Mutations in a minibinder against the sensor of ECF-type sigma factor from Formosa

Target sequence: MKIRYIILLFTLFTVNIFAQTKDEKIETLKIAYITEKLNLSKTEAQNFWQIYNAFEEKNDAIRDEMRARRKNTDLEALSEAEAKKLLSDMLKSNDERHQLFNKYMADLKATLPAKKIIILKKTEEEFRRKIIEEYKKRHQNDKK

Starting binder sequence: DDDDDDEEDVIEEINKSDDPAIISQLITRLKKLLQRRLNNTDDPADAAAIKFLMEMANELIKQISTTSIETVKEEIELIRIIIGLL

Predicted complex (target, then binder):
């Protein structure tokens, strides 16, 4: 991924090129940033993004289920039987997230050197901070 | 039951409303949730981002009667995006 392409993607926040949603623009920038920062080869990038995206999709699904369960629960009307079921489902969801993370690490270890896996966490944090700062700058400019 | 809300739930309620008084009440609730997150955050960069979001919420409350609902919801979308990055 060329650095010029990454710079162009960051400017999309101001011109809405390609009519993407904000979430799609952030995802495109994340892919470009992480691929460049980890110096992923073409083969490494293909395998990594399949693993990364599968993990995020499944993790988001578990989070959405847990959130929906909370929204559909009326605590004042909750019976003891319903409470026992809810606790069991919460424990199941917790186990699912743990197993999902272990599979994710195993899949990454089969594809990337361990050093790149360790750097991934820092790279994700750096990306997050860059996007937040870009939004803060844009917000300040829009007030002018 | 109001103690089990999170920021995403409150933002969804804001997006469903067209009543400025209700939206102002919901933004105030969002600030309380952000304050709780700030109290539990030990990363200085995350804390600075949360403080920025709380200032945005304060400005929206001050301007709710003179700002279009569309503009308020655009600012709330920015808050949602940054919360999702934290």
């Amino acid at each position: 991924m060329k650095i010029r392409y990454i710079i162009l993607l960051f400017t999309l926040f101001t011109v809405n090129i390609f009519a993407q949603t904000k979430d799609e623009k952030i995802e495109t920038l994340k892919i470009a940033y992480i691929t460049e920062k980890l110096n992923l080869s073409k083969t490494e990038a293909q395998n990594f993004w399949q693993i990364y995206n599968a993990f995020e999709e499944k993790n988001d699904a578990i989070r959405d289920e847990m959130r929906a369960r909370r929204k559909n629960t009326d605590l004042e009307a909750l019976s003891e039987a319903e409470a026992k079921k809810l606790l069991s489902d919460m424990l199941k969801s917790n186990d699912e997230r743990h197993q999902l993370f272990n599979k994710y690490m195993a899949d990454l270890k089969a594809t990337l050197p361990a050093k790149k896996i360790i750097i991934l966490k820092k790279t994700e944090e750096e990306f997050r901070r860059k996007i937040i700062e870009e939004y803060k700058k844009r917000h300040q400019n829009d007030k002018k | 039951d109001d103690d089990d809300d999170d920021e995403e739930d409150v933002i969804e309620e804001i997006n469903k409303s067209d009543d400025p008084a209700i939206i102002s009440q919901l933004i105030t609730r969002l600030k309380k949730l952000l304050q709780r997150r700030l109290n539990n955050t030990d990363d200085p960069a995350d804390a600075a981002a949360i403080k920025f979001l709380m200032e945005m919420a304060n400005e929206l409350i001050k301007q709710i009667s003179t700002t279009s609902i569309e503009t308020v919801k655009e600012e709330i979308e920015l808050i949602r995006i940054i919360i999702g990055l934290l």

All structures and outcomes below come from prediction, and no binding was measured.

The first candidate carries E8L and L78K. In the starting binder, our initial reference, Glu8 in helix 1 forms a salt bridge with target Arg67, and Leu78 in helix 4 rests against target Tyr135 and His139. One would expect this variant to bind more tightly, and it becomes the reference. Leu8 only grazes Arg67, while Lys78 still lies against Tyr135. Binder Glu59 replaces Glu75 in hydrogen bonding to His139, and binder Phe52 now reaches Tyr135. This rearrangement may explain the gain, but neither mutation can be credited alone.

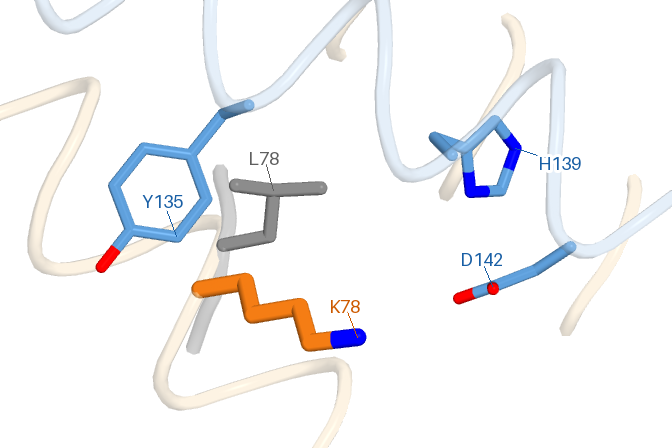
L78K with target Tyr135, His139 and Asp142, showing the old side chain in gray, the new one in orange and target residues in blue. Here and below, any dashes link polar atoms that lie close in one sampled model; the text follows the consensus of the predictions, so the two can differ.

Next come M56S and L85M. Met56 in helix 3 touches target His139. Leu85 in helix 4 sits against target Arg128, Ile131 and Ile132, and its backbone hydrogen bonds to Arg128. The predicted interaction loses much of its strength against the reference, and both mutations are dropped. The binder cannot be placed reliably, so there are no new contacts to read. Either change could disturb the nonpolar packing.

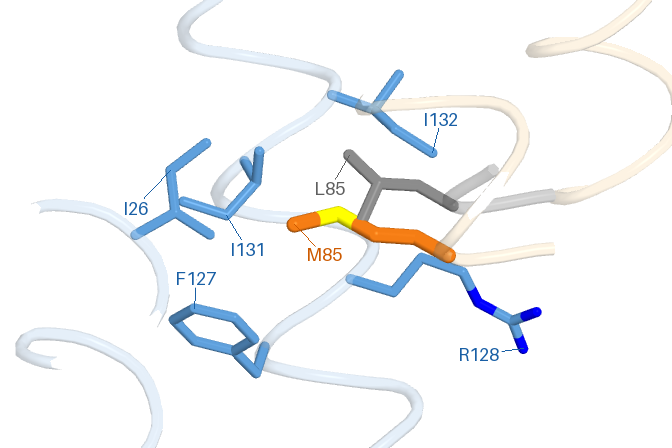
L85M with target Ile26, Phe127, Arg128, Ile131 and Ile132.

L85M is then paired with E55M, which replaces a helix 3 glutamate that has no consistent target partner. This binder is predicted to underperform the reference by a wide margin and is set aside. Its placement is again uncertain. Suspicion falls on the shared L85M, since flexible methionine may fit less well than branched leucine, but it is not tested alone.

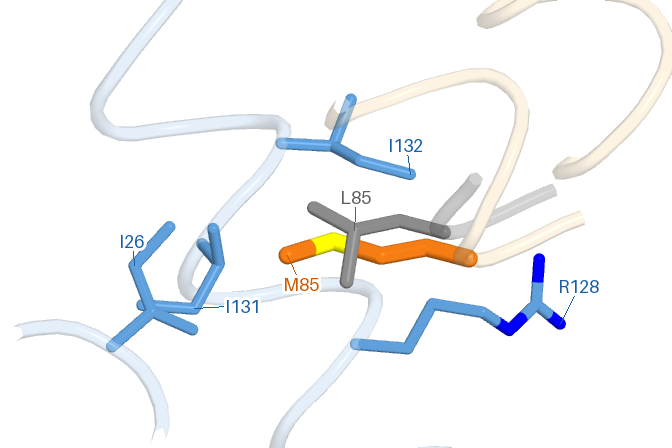
L85M with target Ile26, Arg128, Ile131 and Ile132.

A45E changes a helix 3 alanine that touches target Arg129. One would expect tighter binding than with the reference, so the mutation is carried forward. Glu45 keeps the contact and adds a salt bridge to Arg129. Its carbon chain can lie along the arginine while its carboxylate meets the positive charge, which probably accounts for the gain.

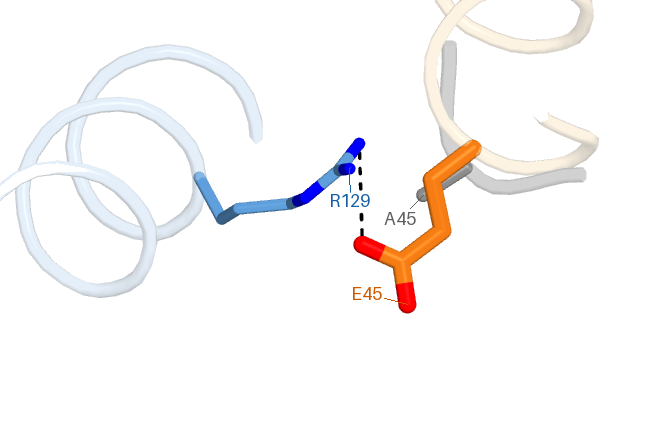
A45E with target Arg129.

E77D shortens a helix 4 glutamate that lies near the like charge of target Asp23. The modelled interaction gains strength, and this candidate becomes the reference. Asp77 rests against target Lys22 and forms a salt bridge with it, and binder Glu74 also pairs with Lys22. The shorter side chain seems to trade repulsion for attraction without any change in charge.

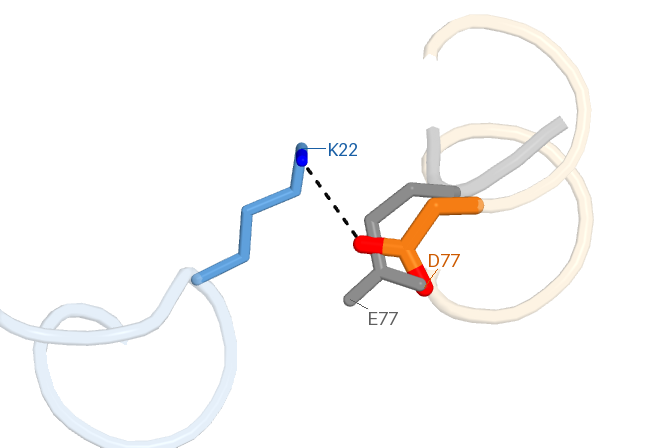
E77D with target Lys22.

E45I replaces the glutamate that lies along target Arg129 and pairs with its charge. This binder is predicted to fall far short of the reference, so Glu45 stays. Ile45 still touches Arg129 but cannot form the salt bridge. Binder Asp43 picks up target Arg128, while binder Leu85 loses its backbone hydrogen bond to that residue. With both alanine and isoleucine trailing glutamate, charge appears to matter more here than nonpolar contact.

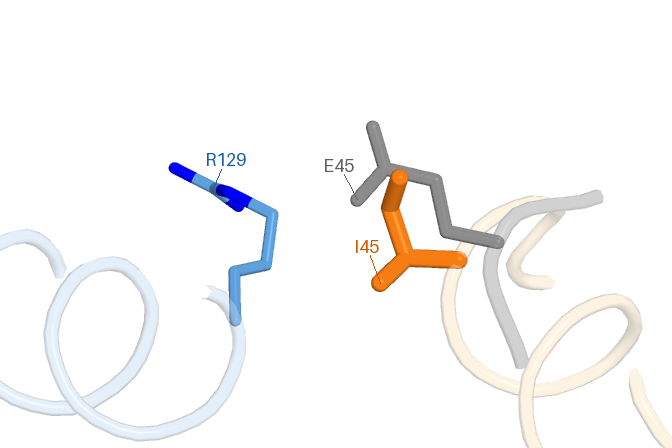
E45I with target Arg129.

R80K alters the helix 4 arginine that forms a salt bridge with target Asp23. One would expect weaker binding than with the reference, and Arg80 is retained. Lys80 finds no lasting partner, binder Glu74 loses target Lys22, and the salt bridges of helix 1 shift. Positive charge alone seems insufficient, perhaps because Asp23 needs arginine's reach and broad hydrogen-bonding group.

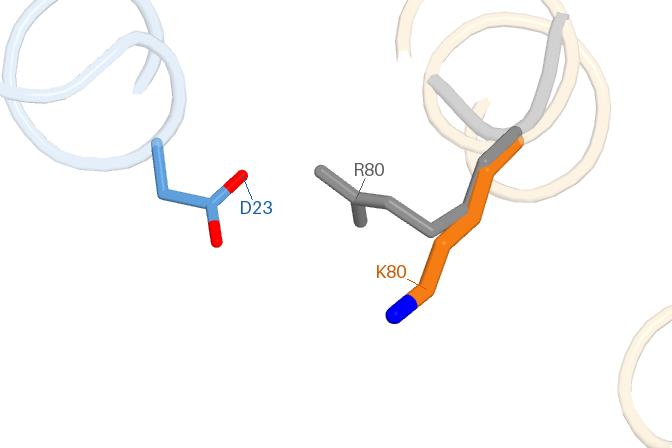
R80K with target Asp23.

I82P changes a helix 4 isoleucine nestled against target Ile132 and Tyr135. The predicted interaction is far weaker than the reference's, and the mutation is discarded. No dependable binding arrangement emerges. Proline lacks the backbone hydrogen a helix needs, so it probably distorts helix 4 as well as removing a hydrophobic contact.

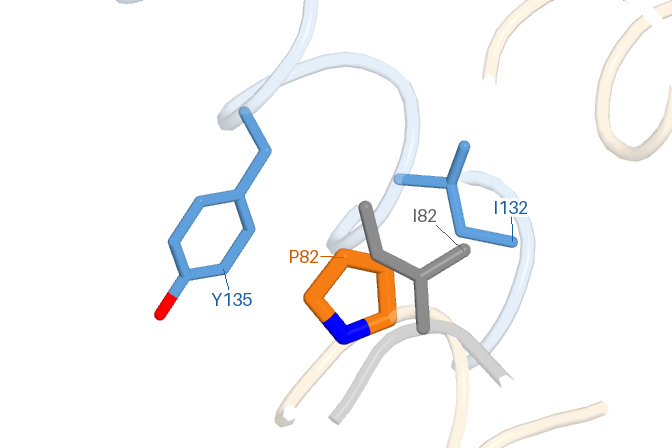
I82P with target Ile132 and Tyr135.

E59K reverses the charge of a helix 3 glutamate that hydrogen bonds to target His139 and forms a salt bridge with target Lys143. This binder underperforms the reference in the prediction, so Glu59 stays. Lys59 makes only marginal contact with either residue, probably because it cannot accept a hydrogen bond and is repelled by Lys143.

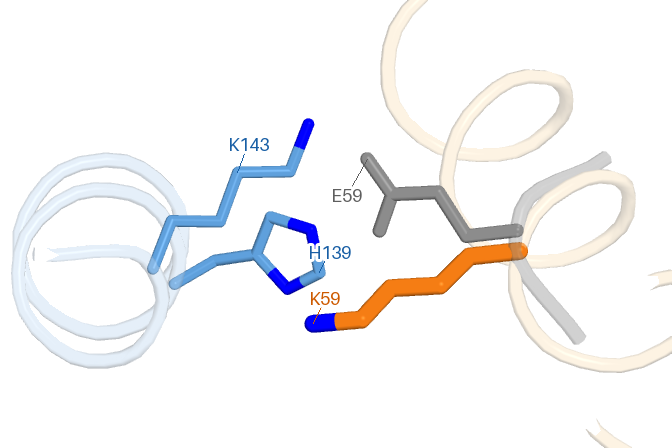
E59K with target His139 and Lys143.

The next candidate combines D6P and D46Q. Asp6 in helix 1 forms a salt bridge with target Arg70, whereas Asp46 in helix 3 has no regular partner. One would expect it to bind about as tightly as the reference, which is kept. Neither new residue engages the target, and binder Glu45 no longer lies along target Arg129. The Asp6 salt bridge appears dispensable, and proline may be easier to accommodate near the start of a helix.

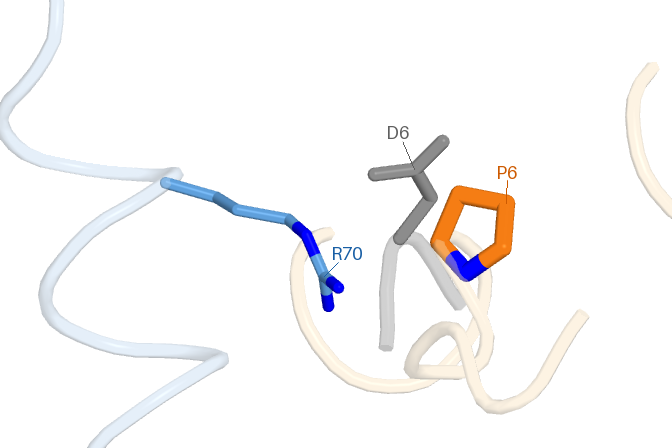
D6P with target Arg70.

L8V and L85E follow. Leu8 only brushes target Arg67, while Leu85 sits against target Arg128, Ile131 and Ile132. The computed interaction loses a great deal of strength against the reference, and neither mutation is kept. Val8 and Glu85 hold the same contacts as their predecessors. Binder Ala49 loses target Ile132 and binder Phe52 loses target Tyr135, although binder Lys78 gains a salt bridge with target Asp142. A charge placed against isoleucines is a plausible cause, but L8V may contribute.

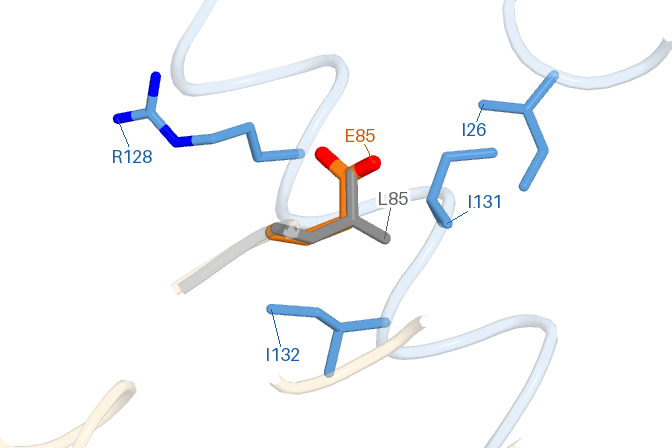
L85E with target Ile26, Arg128, Ile131 and Ile132.

D4Q and D6Y both change helix 1, where Asp4 grazes target Arg63 and Asp6 pairs with target Arg70. This binder is predicted to outperform the reference and takes its place. Gln4 hydrogen bonds to Arg63, Tyr6 lies against Arg70, and binder Asp5 gains a salt bridge with Arg63. An aromatic ring can suit arginine's flat charged group, but the benefit could equally come from the new contacts with Arg63.

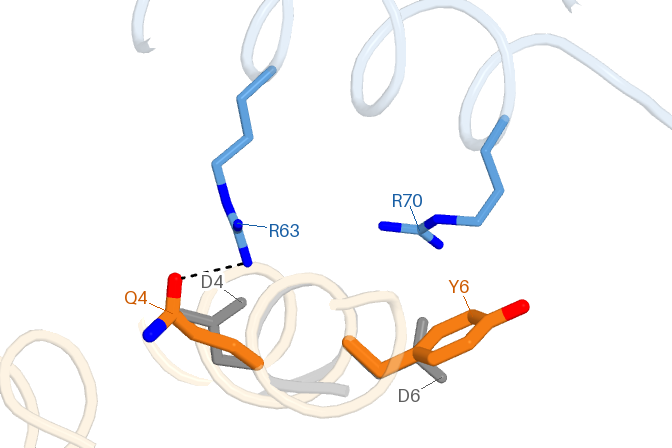
D6Y and D4Q with target Arg63 and Arg70.

R80G removes the side chain that pairs with target Asp23. One would expect weaker binding than with the reference, so Arg80 again stays. Gly80 makes no stable contact, and binder Glu74 and Asp77 both let go of target Lys22. Since lysine at position 80 also costs the Glu74 pairing, the arginine probably steadies this whole charged cluster.

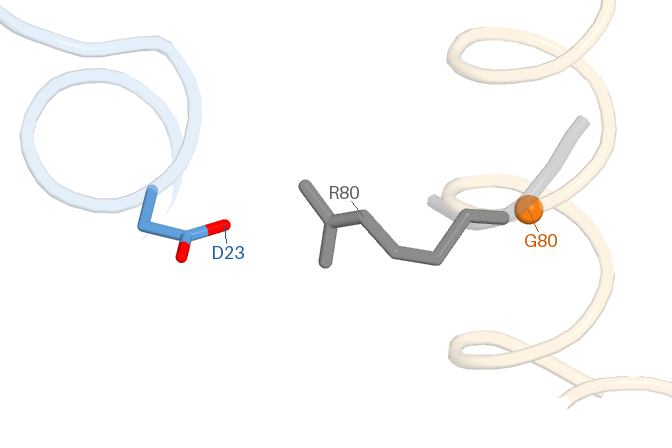
R80G with target Asp23.

A21K changes a helix 2 alanine that does not engage the target. The predicted interaction keeps roughly the strength of the reference, and the mutation is not adopted. Lys21 finds no partner either, as fits a position away from the interface.

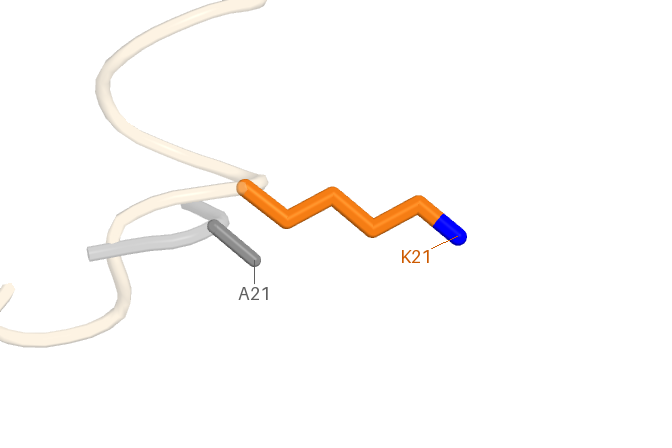
A21K, with no target residue close enough to be drawn.

Y6L comes with K62D. Tyr6 lies against target Arg70, and Lys62 in helix 3 has no persistent target contact. This binder about matches the reference in predicted binding, and the reference stands. Neither new residue holds on to the target, but binder Asp5 gains a salt bridge with Arg70. That may compensate, and it suggests the ring at position 6 is not essential.

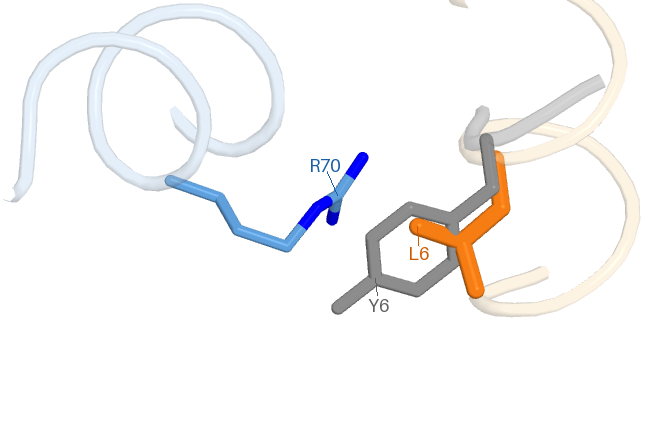
Y6L with target Arg70.

F52Y adds a hydroxyl to the helix 3 ring that rests against target Tyr135, Lys136 and His139. One would expect this variant to bind more weakly than the reference, so Phe52 is kept. Tyr52 still meets Lys136 and His139 but loses Tyr135. The hydroxyl may shift the ring out of a snug fit.

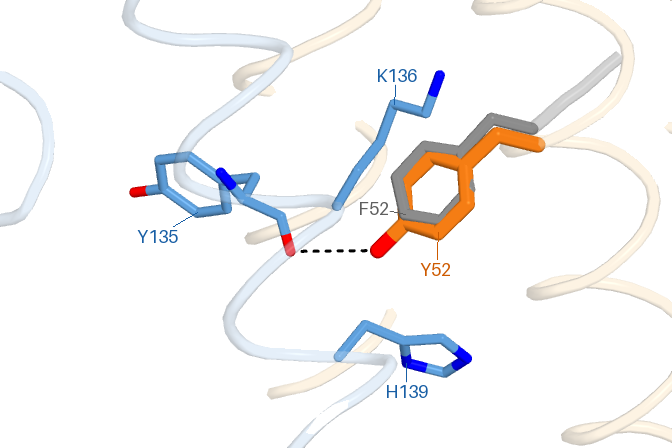
F52Y with target Tyr135, Lys136 and His139.

Another candidate joins D9Q with I81M. Asp9 in helix 1 forms salt bridges with target Arg67, Arg70 and Lys71, and Ile81 in helix 4 contacts target Lys22, Asp23, Ile26 and Tyr135. The modelled interaction is far weaker than the reference's, and both mutations are dropped. Gln9 disengages, and Met81 keeps its neighbours except Asp23. Binder Asp5 moves from target Arg63 to Arg67 and Arg70, while binder Glu12 loses Arg67 and binder Glu74 loses Lys22. Lost charge pairing and altered packing could both contribute.

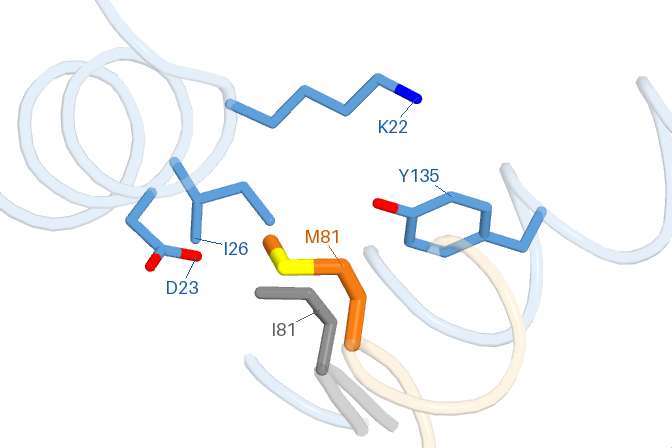
I81M with target Lys22, Asp23, Ile26 and Tyr135.

D9Q is also combined with D43E. Asp9 pairs with target Arg67, Arg70 and Lys71, and Asp43, in a binder loop, pairs with target Arg129. This binder is predicted to underperform the reference and is not kept. Gln9 only skims Arg70 and Lys71, and Glu43 only skims Arg129. Binder Asp5 again takes up Arg67 and Arg70, and binder Glu12 again loses Arg67. The repeated pattern suggests that position 9 needs its charge, though D9Q is never isolated.

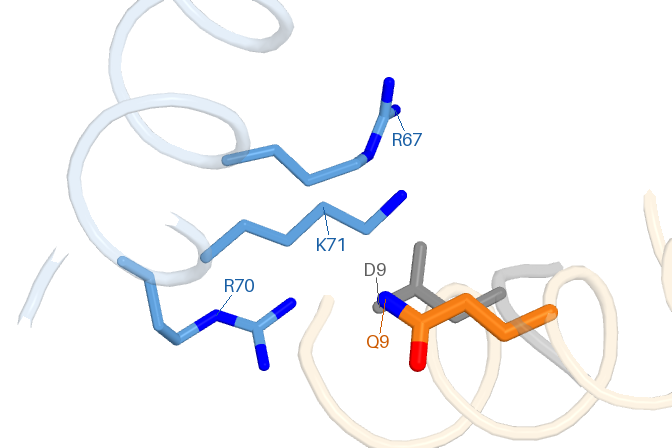
D9Q with target Arg67, Arg70 and Lys71.

The best design overall is the candidate that introduced D4Q and D6Y, which also carries E8L, A45E, E77D and L78K. It is predicted to bind far better than the starting binder, with a confidently modelled interface.

Final binder sequence: DDDQDYELDVIEEINKSDDPAIISQLITRLKKLLQRRLNNTDDPEDAAAIKFLMEMANELIKQISTTSIETVKEEIDKIRIIIGLL

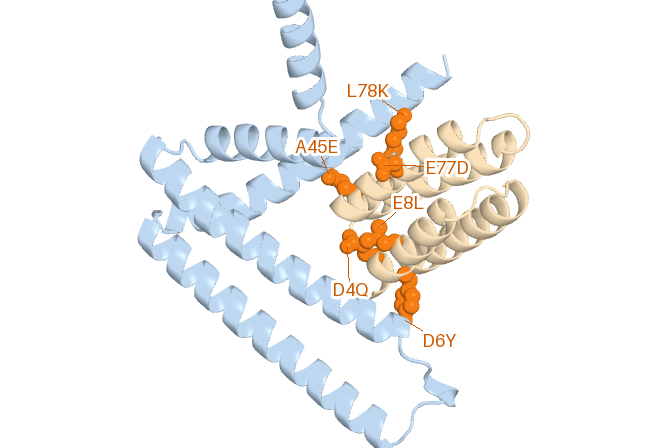
The final complex, with the target in pale blue, the binder in pale orange and side chains that differ from the start as orange spheres.

The predictions favor a closely fitted nonpolar centre surrounded by complementary charges. At the centre, binder Phe52, Met56, Ile81, Ile82 and Leu85 cover target Ile26, Ile131, Ile132, Tyr135 and His139. The evidence is most direct for phenylalanine at 52 and for avoiding proline at 82. Positions 56, 81 and 85 were changed only in pairs, but every such candidate fared much worse, so their original hydrophobic side chains are the safer choice.

Around that centre the target is mostly basic, and the predictions favor acidic binder residues: Glu45 for target Arg129, Glu59 for target His139 and Lys143, and probably Asp9 for target Arg67, Arg70 and Lys71. Target Lys22 and Asp23 call for an opposite pair on the binder, a short Asp77 and a long Arg80. Binder position 21 and, apparently, positions 6 and 62 leave room for variation. Avoid removing or reversing the matched charges, or placing a charge against the target's isoleucines, and do not assume that a similar side chain will serve, since both R80K and F52Y weaken predicted binding.